Interviewer: The target is the RCK C-terminal domain of the putative transport protein YidE from Escherichia coli O8: DTSLSTKGTDLRVERVVVTNENVLGKRIRDLHFKERYDVVISRLNRAGVELVASGDISLQFGDILNLVGRPSAIDAVANVLGN

The starting binder is this nanobody: EVQLLESGGGEVQPGGSLRLSCAASGFTISTYIMSWYRQAPGKQREWVSTITPGGGLLYAESVKGRFTISRDNAKNTLYLQMSSLRAEDTAVYYCAAQPKLRGGGSTPSDDPLFYWGQGTLVTVKP

Predicted starting complex, target first:
């Protein structure tokens, strides 16, 4: 899946900590970040360990996500994550 | 320099209680996200509980109702009161501190994103 190629050249990467209790326990695929915002999670750091950011992973408080997408879309996703 | 020093671990029978402490220096704990994590032998480190700067309390489902996180800002110390302990709670317990993070760049390999203590062992007899 390669939807990033449709956004042109204004892509950013930003690290965001999961702090919104409303998203805890939800699987990455169930948040629909790619479908709704065209934002991809490229990396996930949990408790100091880098994990593959698969759609099967459920978010935990304190997870650090590398978000890739347009700046305004990253802002929207960060807000959902508690930032 | 940030330092976190855990204490209070030990051996206990099932159903017993322990209180863990985490003395912090180099920062004010009320301004950080403060958490407890644990790691059982052969397993990944897992989140247990968090207290936010605003005083919000969160618990993993497996410990809800049995564990209570708290802090004493005057002593700059984080606590975990554990009760109704079970064999499955046996682990090394770690205190963790992190800022509420949003910010630039992708430097995931170089900068630590968590400050950790050395851990304190809790053993619940089978």
């Amino acid at each position: 899946d390669t939807s990033l190629s449709t956004k042109g050249t204004d892509l950013r990467v930003e690290r965001v900590v999961v702090t919104n209790e409303n998203v805890l326990g939800k699987r990455i695929r169930d948040l629909h970040f790619k479908e709704r915002y065209d934002v991809v999670i490229s990396r996930l750091n949990r408790a100091g360990v880098e994990l593959v950011a698969s759609g099967d992973i459920s978010l935990q408080f304190g997870d650090i996500l590398n978000l890739v997408g347009r700046p305004s879309a990253i802002d929207a996703v960060a807000n959902v994550l508690g930032n | 320099e940030v330092q976190l020093l855990e204490s209070g671990g030990g051996e206990v029978q099932p159903g017993g209680s322990l209180r863990l402490s985490c003395a912090a220096s180099g920062f004010t704990i009320s301004t950080y996200i403060m958490s407890w994590y644990r790691q059982a032998p052969g397993k990944q480190r897992e989140w247990v509980s968090t207290i936010t700067p605003g005083g919000g309390l969160l618990y993993a489902e497996s410990v809800k109702g049995r564990f209570t996180i708290s802090r004493d800002n005057a002593k700059n110390t984080l606590y975990l009161q554990m009760s109704s302990l079970r064999a499955e709670d046996t682990a090394v317990y770690y205190c963790a501190a992190q800022p509420k993070l949003r910010g630039g760049g992708s430097t995931p390999s170089d900068d630590p994103l968590f400050y950790w203590g050395q851990g304190t062992l809790v053993t619940v007899k089978p």

Where do they meet?

Designer: Numbering each chain sequentially, the nanobody's CDR3 loop lies along the target strand from Glu14 to Val17 and reaches the helix bearing Asp75 and Ala78. CDR1, CDR2 and the framework surround the target's Phe61. The structures are computed, and every effect on binding comes from calculation rather than experiment.

Interviewer: What does Thr107→Val do in CDR3?

Designer: Predicted binding is weaker. Threonine only grazes the target's Arg15, and valine replaces its hydroxyl with a methyl. The variant cannot be placed reliably, so contacts don't explain the loss.

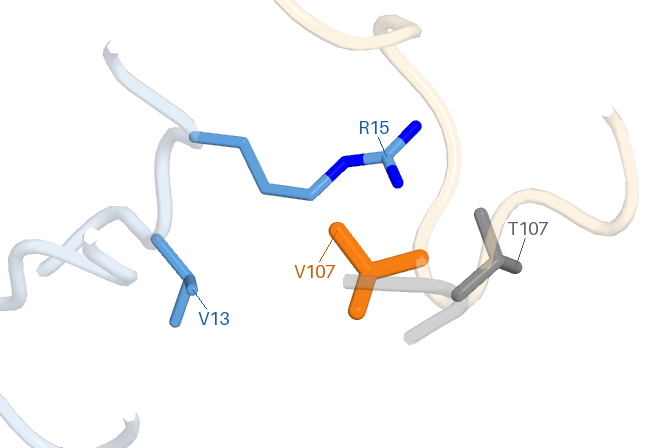
Thr107→Val is overlaid on the earlier pose, with the old side chain gray, the new one orange, and target Val13 and Arg15 blue. In every panel, a dashed line is a polar contact in that particular model; only those that persist from model to model count as bonds in the text.

Interviewer: And Ile29→Val in CDR1, with Lys100→Tyr and Phe114→Thr in CDR3?

Designer: The predicted effect is negative. Ile29 has no consistent contact, but Lys100 hydrogen-bonds to the target's Gly82 backbone and Phe114 rests against its Ile64. Losing either contact might hurt, though the new pose is uncertain.

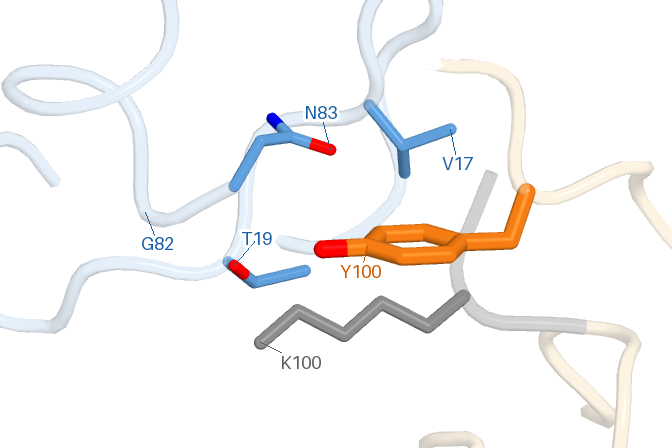
Lys100→Tyr is shown with target Val17, Thr19, Gly82 and Asn83.

Interviewer: What about Lys100→Tyr with Ser106→Tyr and Pro108→Gly?

Designer: This variant is also predicted to bind more weakly. Besides losing the lysine, it enlarges a serine that hardly meets the target and removes a proline lying against target Arg43. Glycine may loosen CDR3, but there is no dependable pose to judge from.

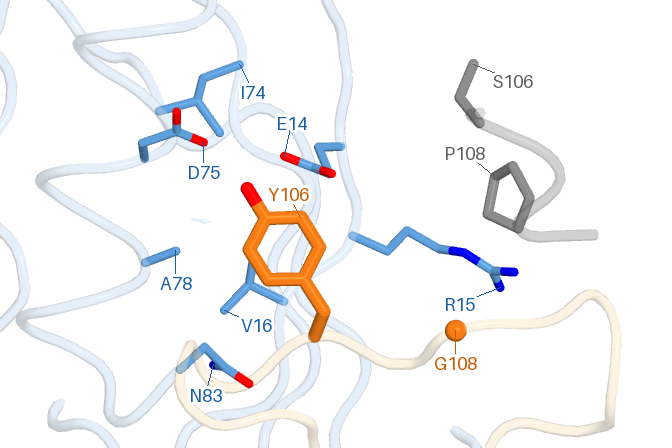
Ser106→Tyr and Pro108→Gly are overlaid on the earlier pose near target Glu14, Arg15 and Asp75.

Interviewer: How about Gly56→Lys in CDR2, with Gln98→Met and Gly105→Asn in CDR3?

Designer: The modelled interaction gets far stronger, making this the current lead. All three positions had little or no contact. Now Lys56 forms a salt bridge with target Glu21, nonpolar Met98 leans on target Phe61, and Asn105 meets target Val13. Framework Tyr37 and Trp47 also gain hydrogen bonds to the Phe61 loop. Charge pairing and better ring burial plausibly help, but no swap can be credited alone.

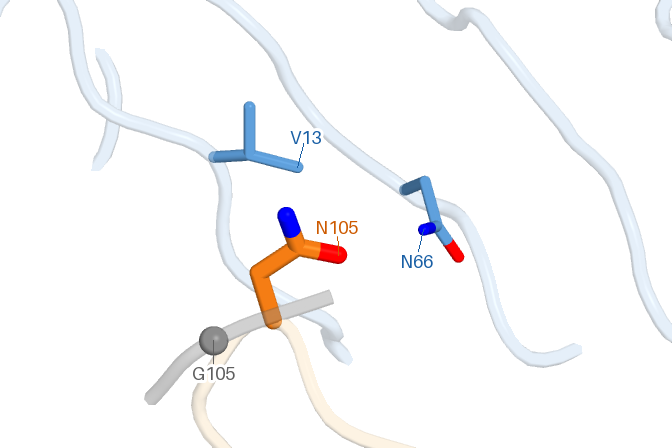
Gly105→Asn appears with target Val13 and Asn66.

Interviewer: From there, what of Ser35→Tyr in CDR1, plus Arg102→Leu and Phe114→Met?

Designer: Predicted binding is far weaker, with no trustworthy pose. In the current lead, Arg102 pairs with the target's acidic Glu14 and Asp75, which leucine cannot do, and Phe114 covers its Val17, Gly62 and Ile64. Tyrosine might also crowd target Phe61, which Ser35 just brushes.

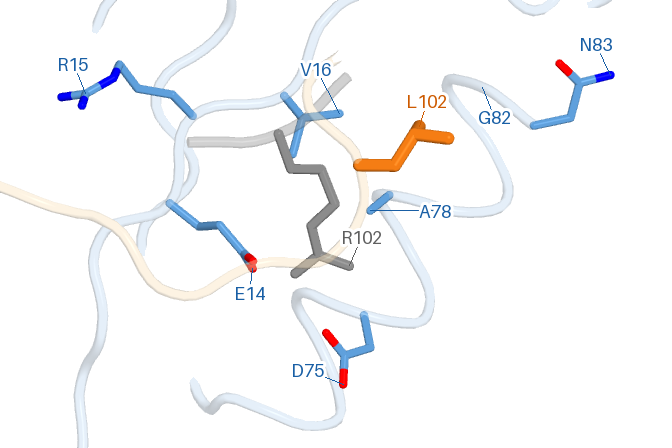
Arg102→Leu is shown with target Glu14, Val16, Asp75 and Ala78.

Interviewer: And Ile33→Tyr alone, in CDR1?

Designer: It is predicted to bind more tightly and becomes the current lead. Both side chains touch target Phe61, so an aromatic partner may suit that ring better. The gain comes even though binder Asp111 loses a salt bridge to target Arg15, and Phe114 leaves target Ile64.

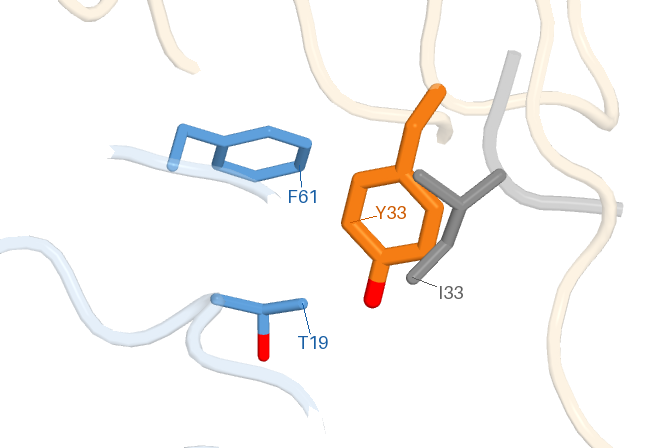
Ile33→Tyr is drawn beside target Thr19 and Phe61.

Interviewer: What do Asn105→Ser, Ser106→Arg and Ser109→Gly do?

Designer: Predicted binding is about the same, so they aren't kept. CDR3 sits differently in the current lead, with Asn105 pairing backbone to backbone with target Val17, and serine preserves that bond. Arg106 trades a hydrogen bond to target Glu14 for salt bridges with Glu14 and Asp75, while Gly109 adds a backbone bond to target Arg15. The cost of stripping water from charges may offset these gains.

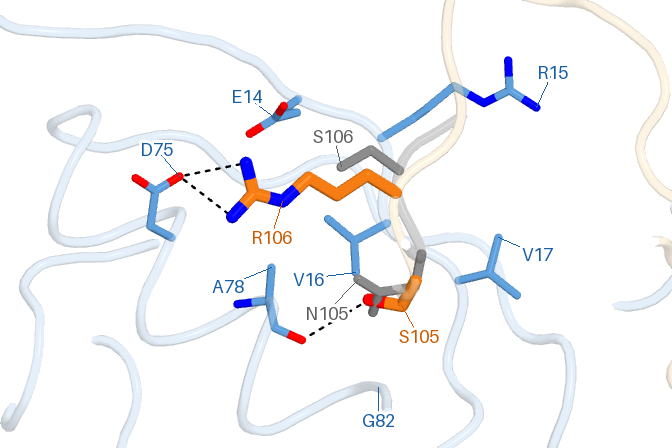
Asn105→Ser and Ser106→Arg appear with target Glu14, Val17 and Asp75.

Interviewer: And Met98→Leu, Ser106→Lys and Thr107→Asp?

Designer: The predicted effect is neutral. Lys106 reaches the same acidic pair, but positions 98 and 107 both stop touching target Val17, although 107 keeps its backbone bond to target Arg15. Gains and losses may cancel.

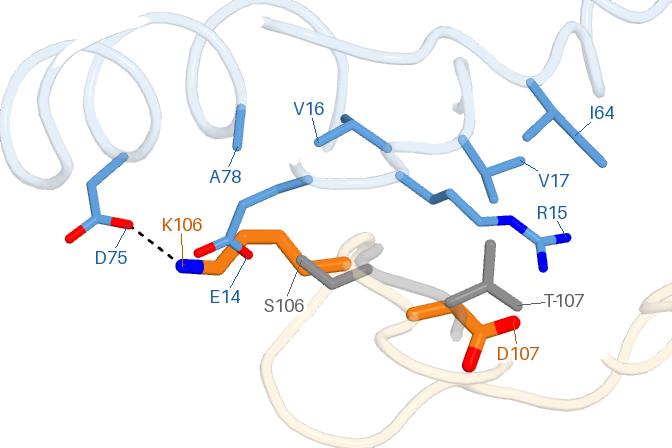
Ser106→Lys and Thr107→Asp are shown with target Glu14, Arg15, Val17 and Asp75.

Interviewer: What about Asp110→Glu, further along CDR3?

Designer: The modelled interaction hardly changes. Aspartate only skims target Arg15, and glutamate finds no lasting partner, suggesting this position contributes little.

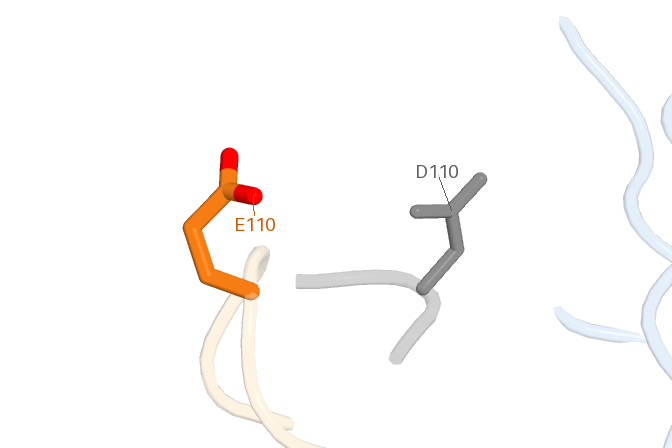
Asp110→Glu is shown with the old binder overlaid on the new pose and no target residue close enough to draw.

Interviewer: And its neighbour, Ser109→Trp?

Designer: Predicted binding stays about level. A faint contact with target Arg15 becomes a hydrogen bond, but through the binder's backbone. The large ring apparently finds nothing to fill.

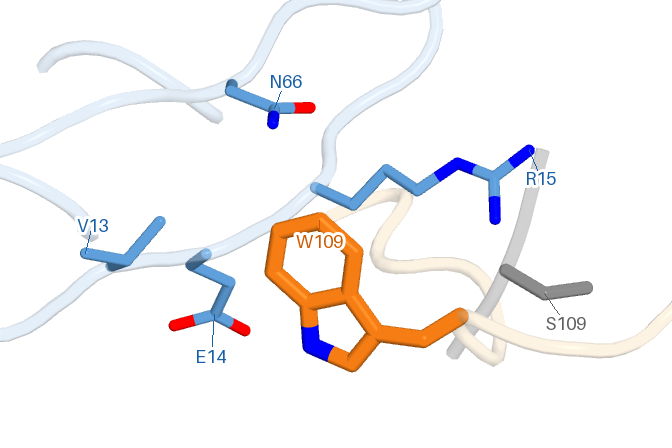
Ser109→Trp appears with target Val13, Glu14, Arg15 and Asn66.

Interviewer: How do Ser35→Glu, Thr107→Trp and Phe114→Leu fare?

Designer: The predicted effect is strongly negative. Trp107 retains threonine's contacts and adds target Ile64, but Leu114 loses phenylalanine's contact with target Gly62. Glu35 presses on target Phe61, and burying a charge beside that nonpolar ring could be costly.

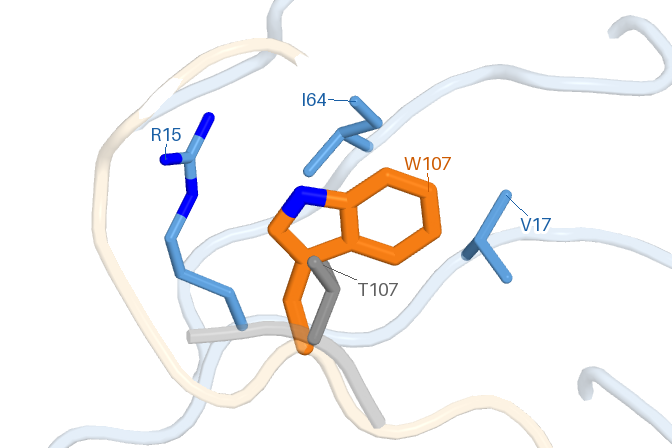
Thr107→Trp is drawn with target Arg15, Val17 and Ile64.

Interviewer: What about Ser35→His, Lys56→Ile and Ser109→Leu?

Designer: This variant is predicted to bind far more weakly. Leu109 meets target Arg15, but the salt bridge to target Glu21 disappears. His35 contacts target Phe61 while Met98 leaves it, the pose shifts, and binder Trp47 lets go of target Gln60. Both crowding and the lost charge are plausible causes.

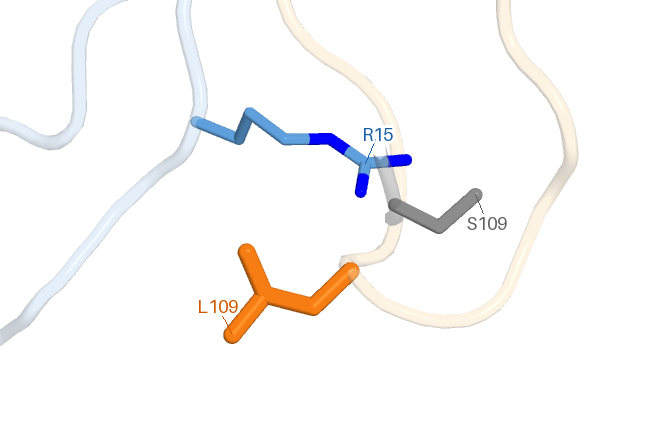
Ser109→Leu is shown beside target Arg15.

Interviewer: And Asn105→Gly, Ser106→Ile and Ser109→Asp?

Designer: There is little predicted change. Gly105 keeps the backbone pairing with target Val17 but sheds asparagine's other contacts. Ile106 exchanges the bond to target Glu14 for nonpolar contact with Ala78, and Asp109 forms a salt bridge with target Arg15, perhaps compensating.

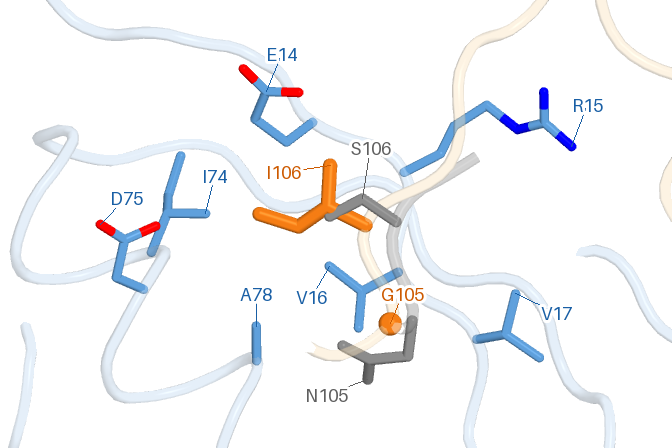
Asn105→Gly and Ser106→Ile appear with target Glu14, Val17 and Ala78.

Interviewer: What happens with Thr50→Trp in CDR2, plus Ser106→Asn and Leu113→Ile?

Designer: The modelled interaction gets much weaker. Trp50 touches target Phe61 as threonine did, but the binder moves and its Trp47 loses target Leu24 and Gln60, suggesting too much bulk. Asn106 drops the bond to target Glu14, while Ile113 still covers target Val17 and Ile64.

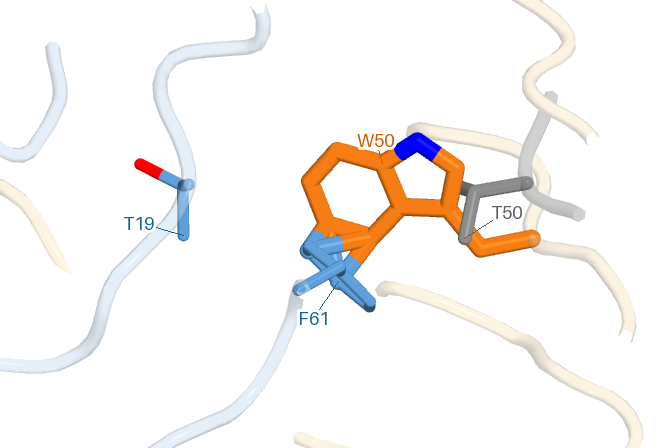
Thr50→Trp is drawn with target Thr19 and Phe61.

Interviewer: And Leu113→Ile with Ser35→Asp and Ser106→Gly?

Designer: Predicted binding is far weaker here too. The pose changes, positions 106 and 113 disengage, and Met98 leaves target Val17. Asp35 scarcely reaches target Phe61, though its charge may be unwelcome nearby. Since Ile113 kept its contacts in the previous variant, its detachment may follow from the other swaps.

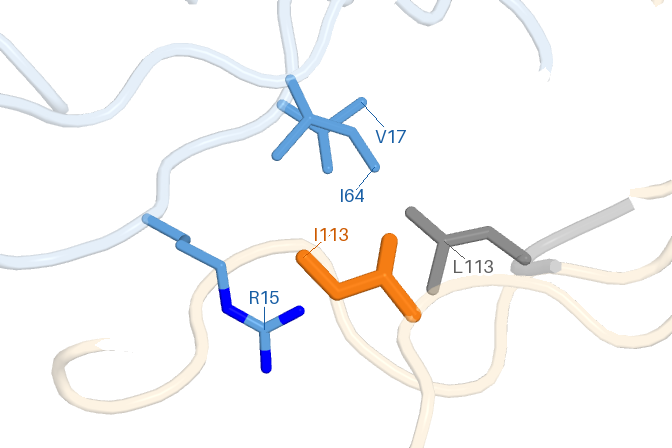
Leu113→Ile is shown with target Arg15, Val17 and Ile64.

Interviewer: What of Met98→Trp, Asn105→Met and Leu113→Glu?

Designer: The predicted effect is large and negative. Trp98 keeps methionine's partners, but Met105 loses asparagine's hydrogen bonds, and binder Thr107 no longer pairs with target Arg15. Charged Glu113 abandons the target's nonpolar Val17 and Ile64. CDR3 seems to peel off the strand.

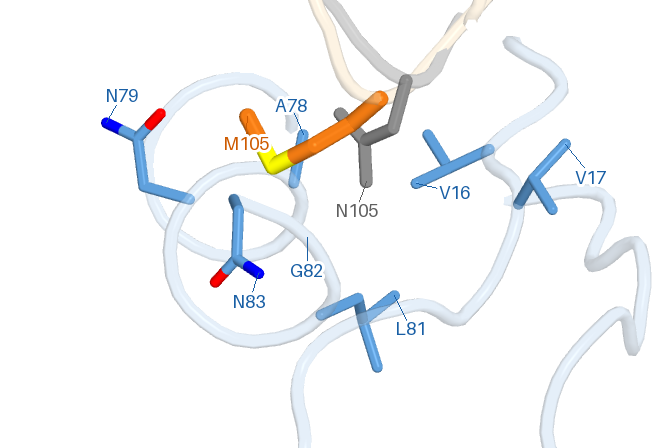
Asn105→Met appears with target Val16, Val17, Ala78 and Gly82.

Interviewer: And Ser106→Phe, Thr107→Val and Pro108→Trp?

Designer: Predicted binding is stronger, and all three are kept. Phe106 replaces serine's hydrogen bond with broad contact across target Glu14, Val16, Ile74 and Ala78. Val107 preserves threonine's contacts, while Trp108 loses proline's backbone bond to target Arg15 and hardly touches anything. Filling the space between strand and helix is the likeliest benefit, though it isn't isolated. Thr107→Val alone weakened predicted binding in the starting design, so context appears to matter.

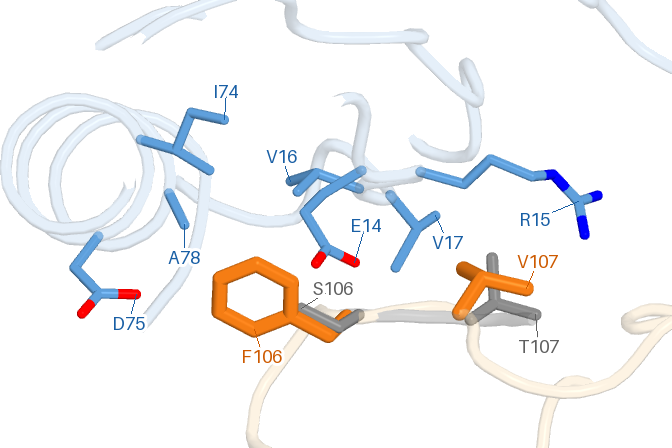
Ser106→Phe and Thr107→Val are shown with target Glu14 through Val17, Ile74 and Ala78.

Interviewer: Which design ranks highest overall?

Designer: That one, predicted to bind far more tightly than the start. It carries Ile33→Tyr, Gly56→Lys, Gln98→Met, Gly105→Asn, Ser106→Phe, Thr107→Val and Pro108→Trp.

Its sequence is: EVQLLESGGGEVQPGGSLRLSCAASGFTISTYYMSWYRQAPGKQREWVSTITPGGKLLYAESVKGRFTISRDNAKNTLYLQMSSLRAEDTAVYYCAAMPKLRGGNFVWSDDPLFYWGQGTLVTVKP

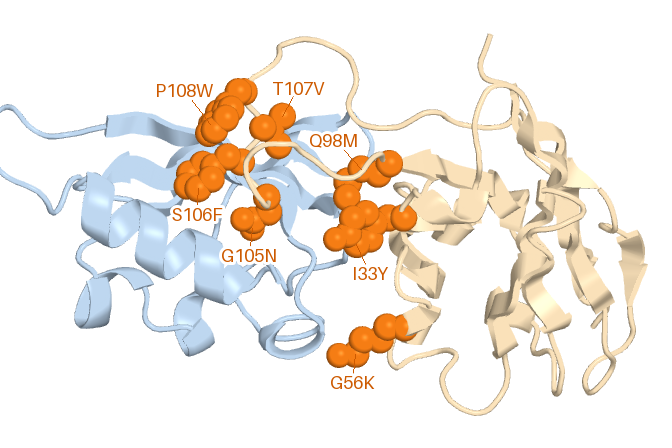
The whole complex shows the target in pale blue and the binder in pale orange, with side chains that differ from the start as orange spheres.

Interviewer: So what does this target want from a binder?

Designer: The predictions favor enclosing its Phe61 with aromatic Tyr33 and Trp47, modest Thr50 and nonpolar Leu58, with a positive charge at 56 facing its Glu21. In CDR3, they favor backbone pairing from 105 and 107 to the target strand, a compact residue such as asparagine at 105, phenylalanine at 106, and nonpolar side chains at 98 and 113 over target Val17. Binder positions 109 and 110 look tolerant, and extra salt bridges from 106 or 109 bring no clear net gain.

They disfavor bulk or charge at binder position 35, tryptophan at 50, and swaps that pull 105 or 113 off the strand. Each of those warnings rests on variants with several swaps, so the individual blame remains an inference.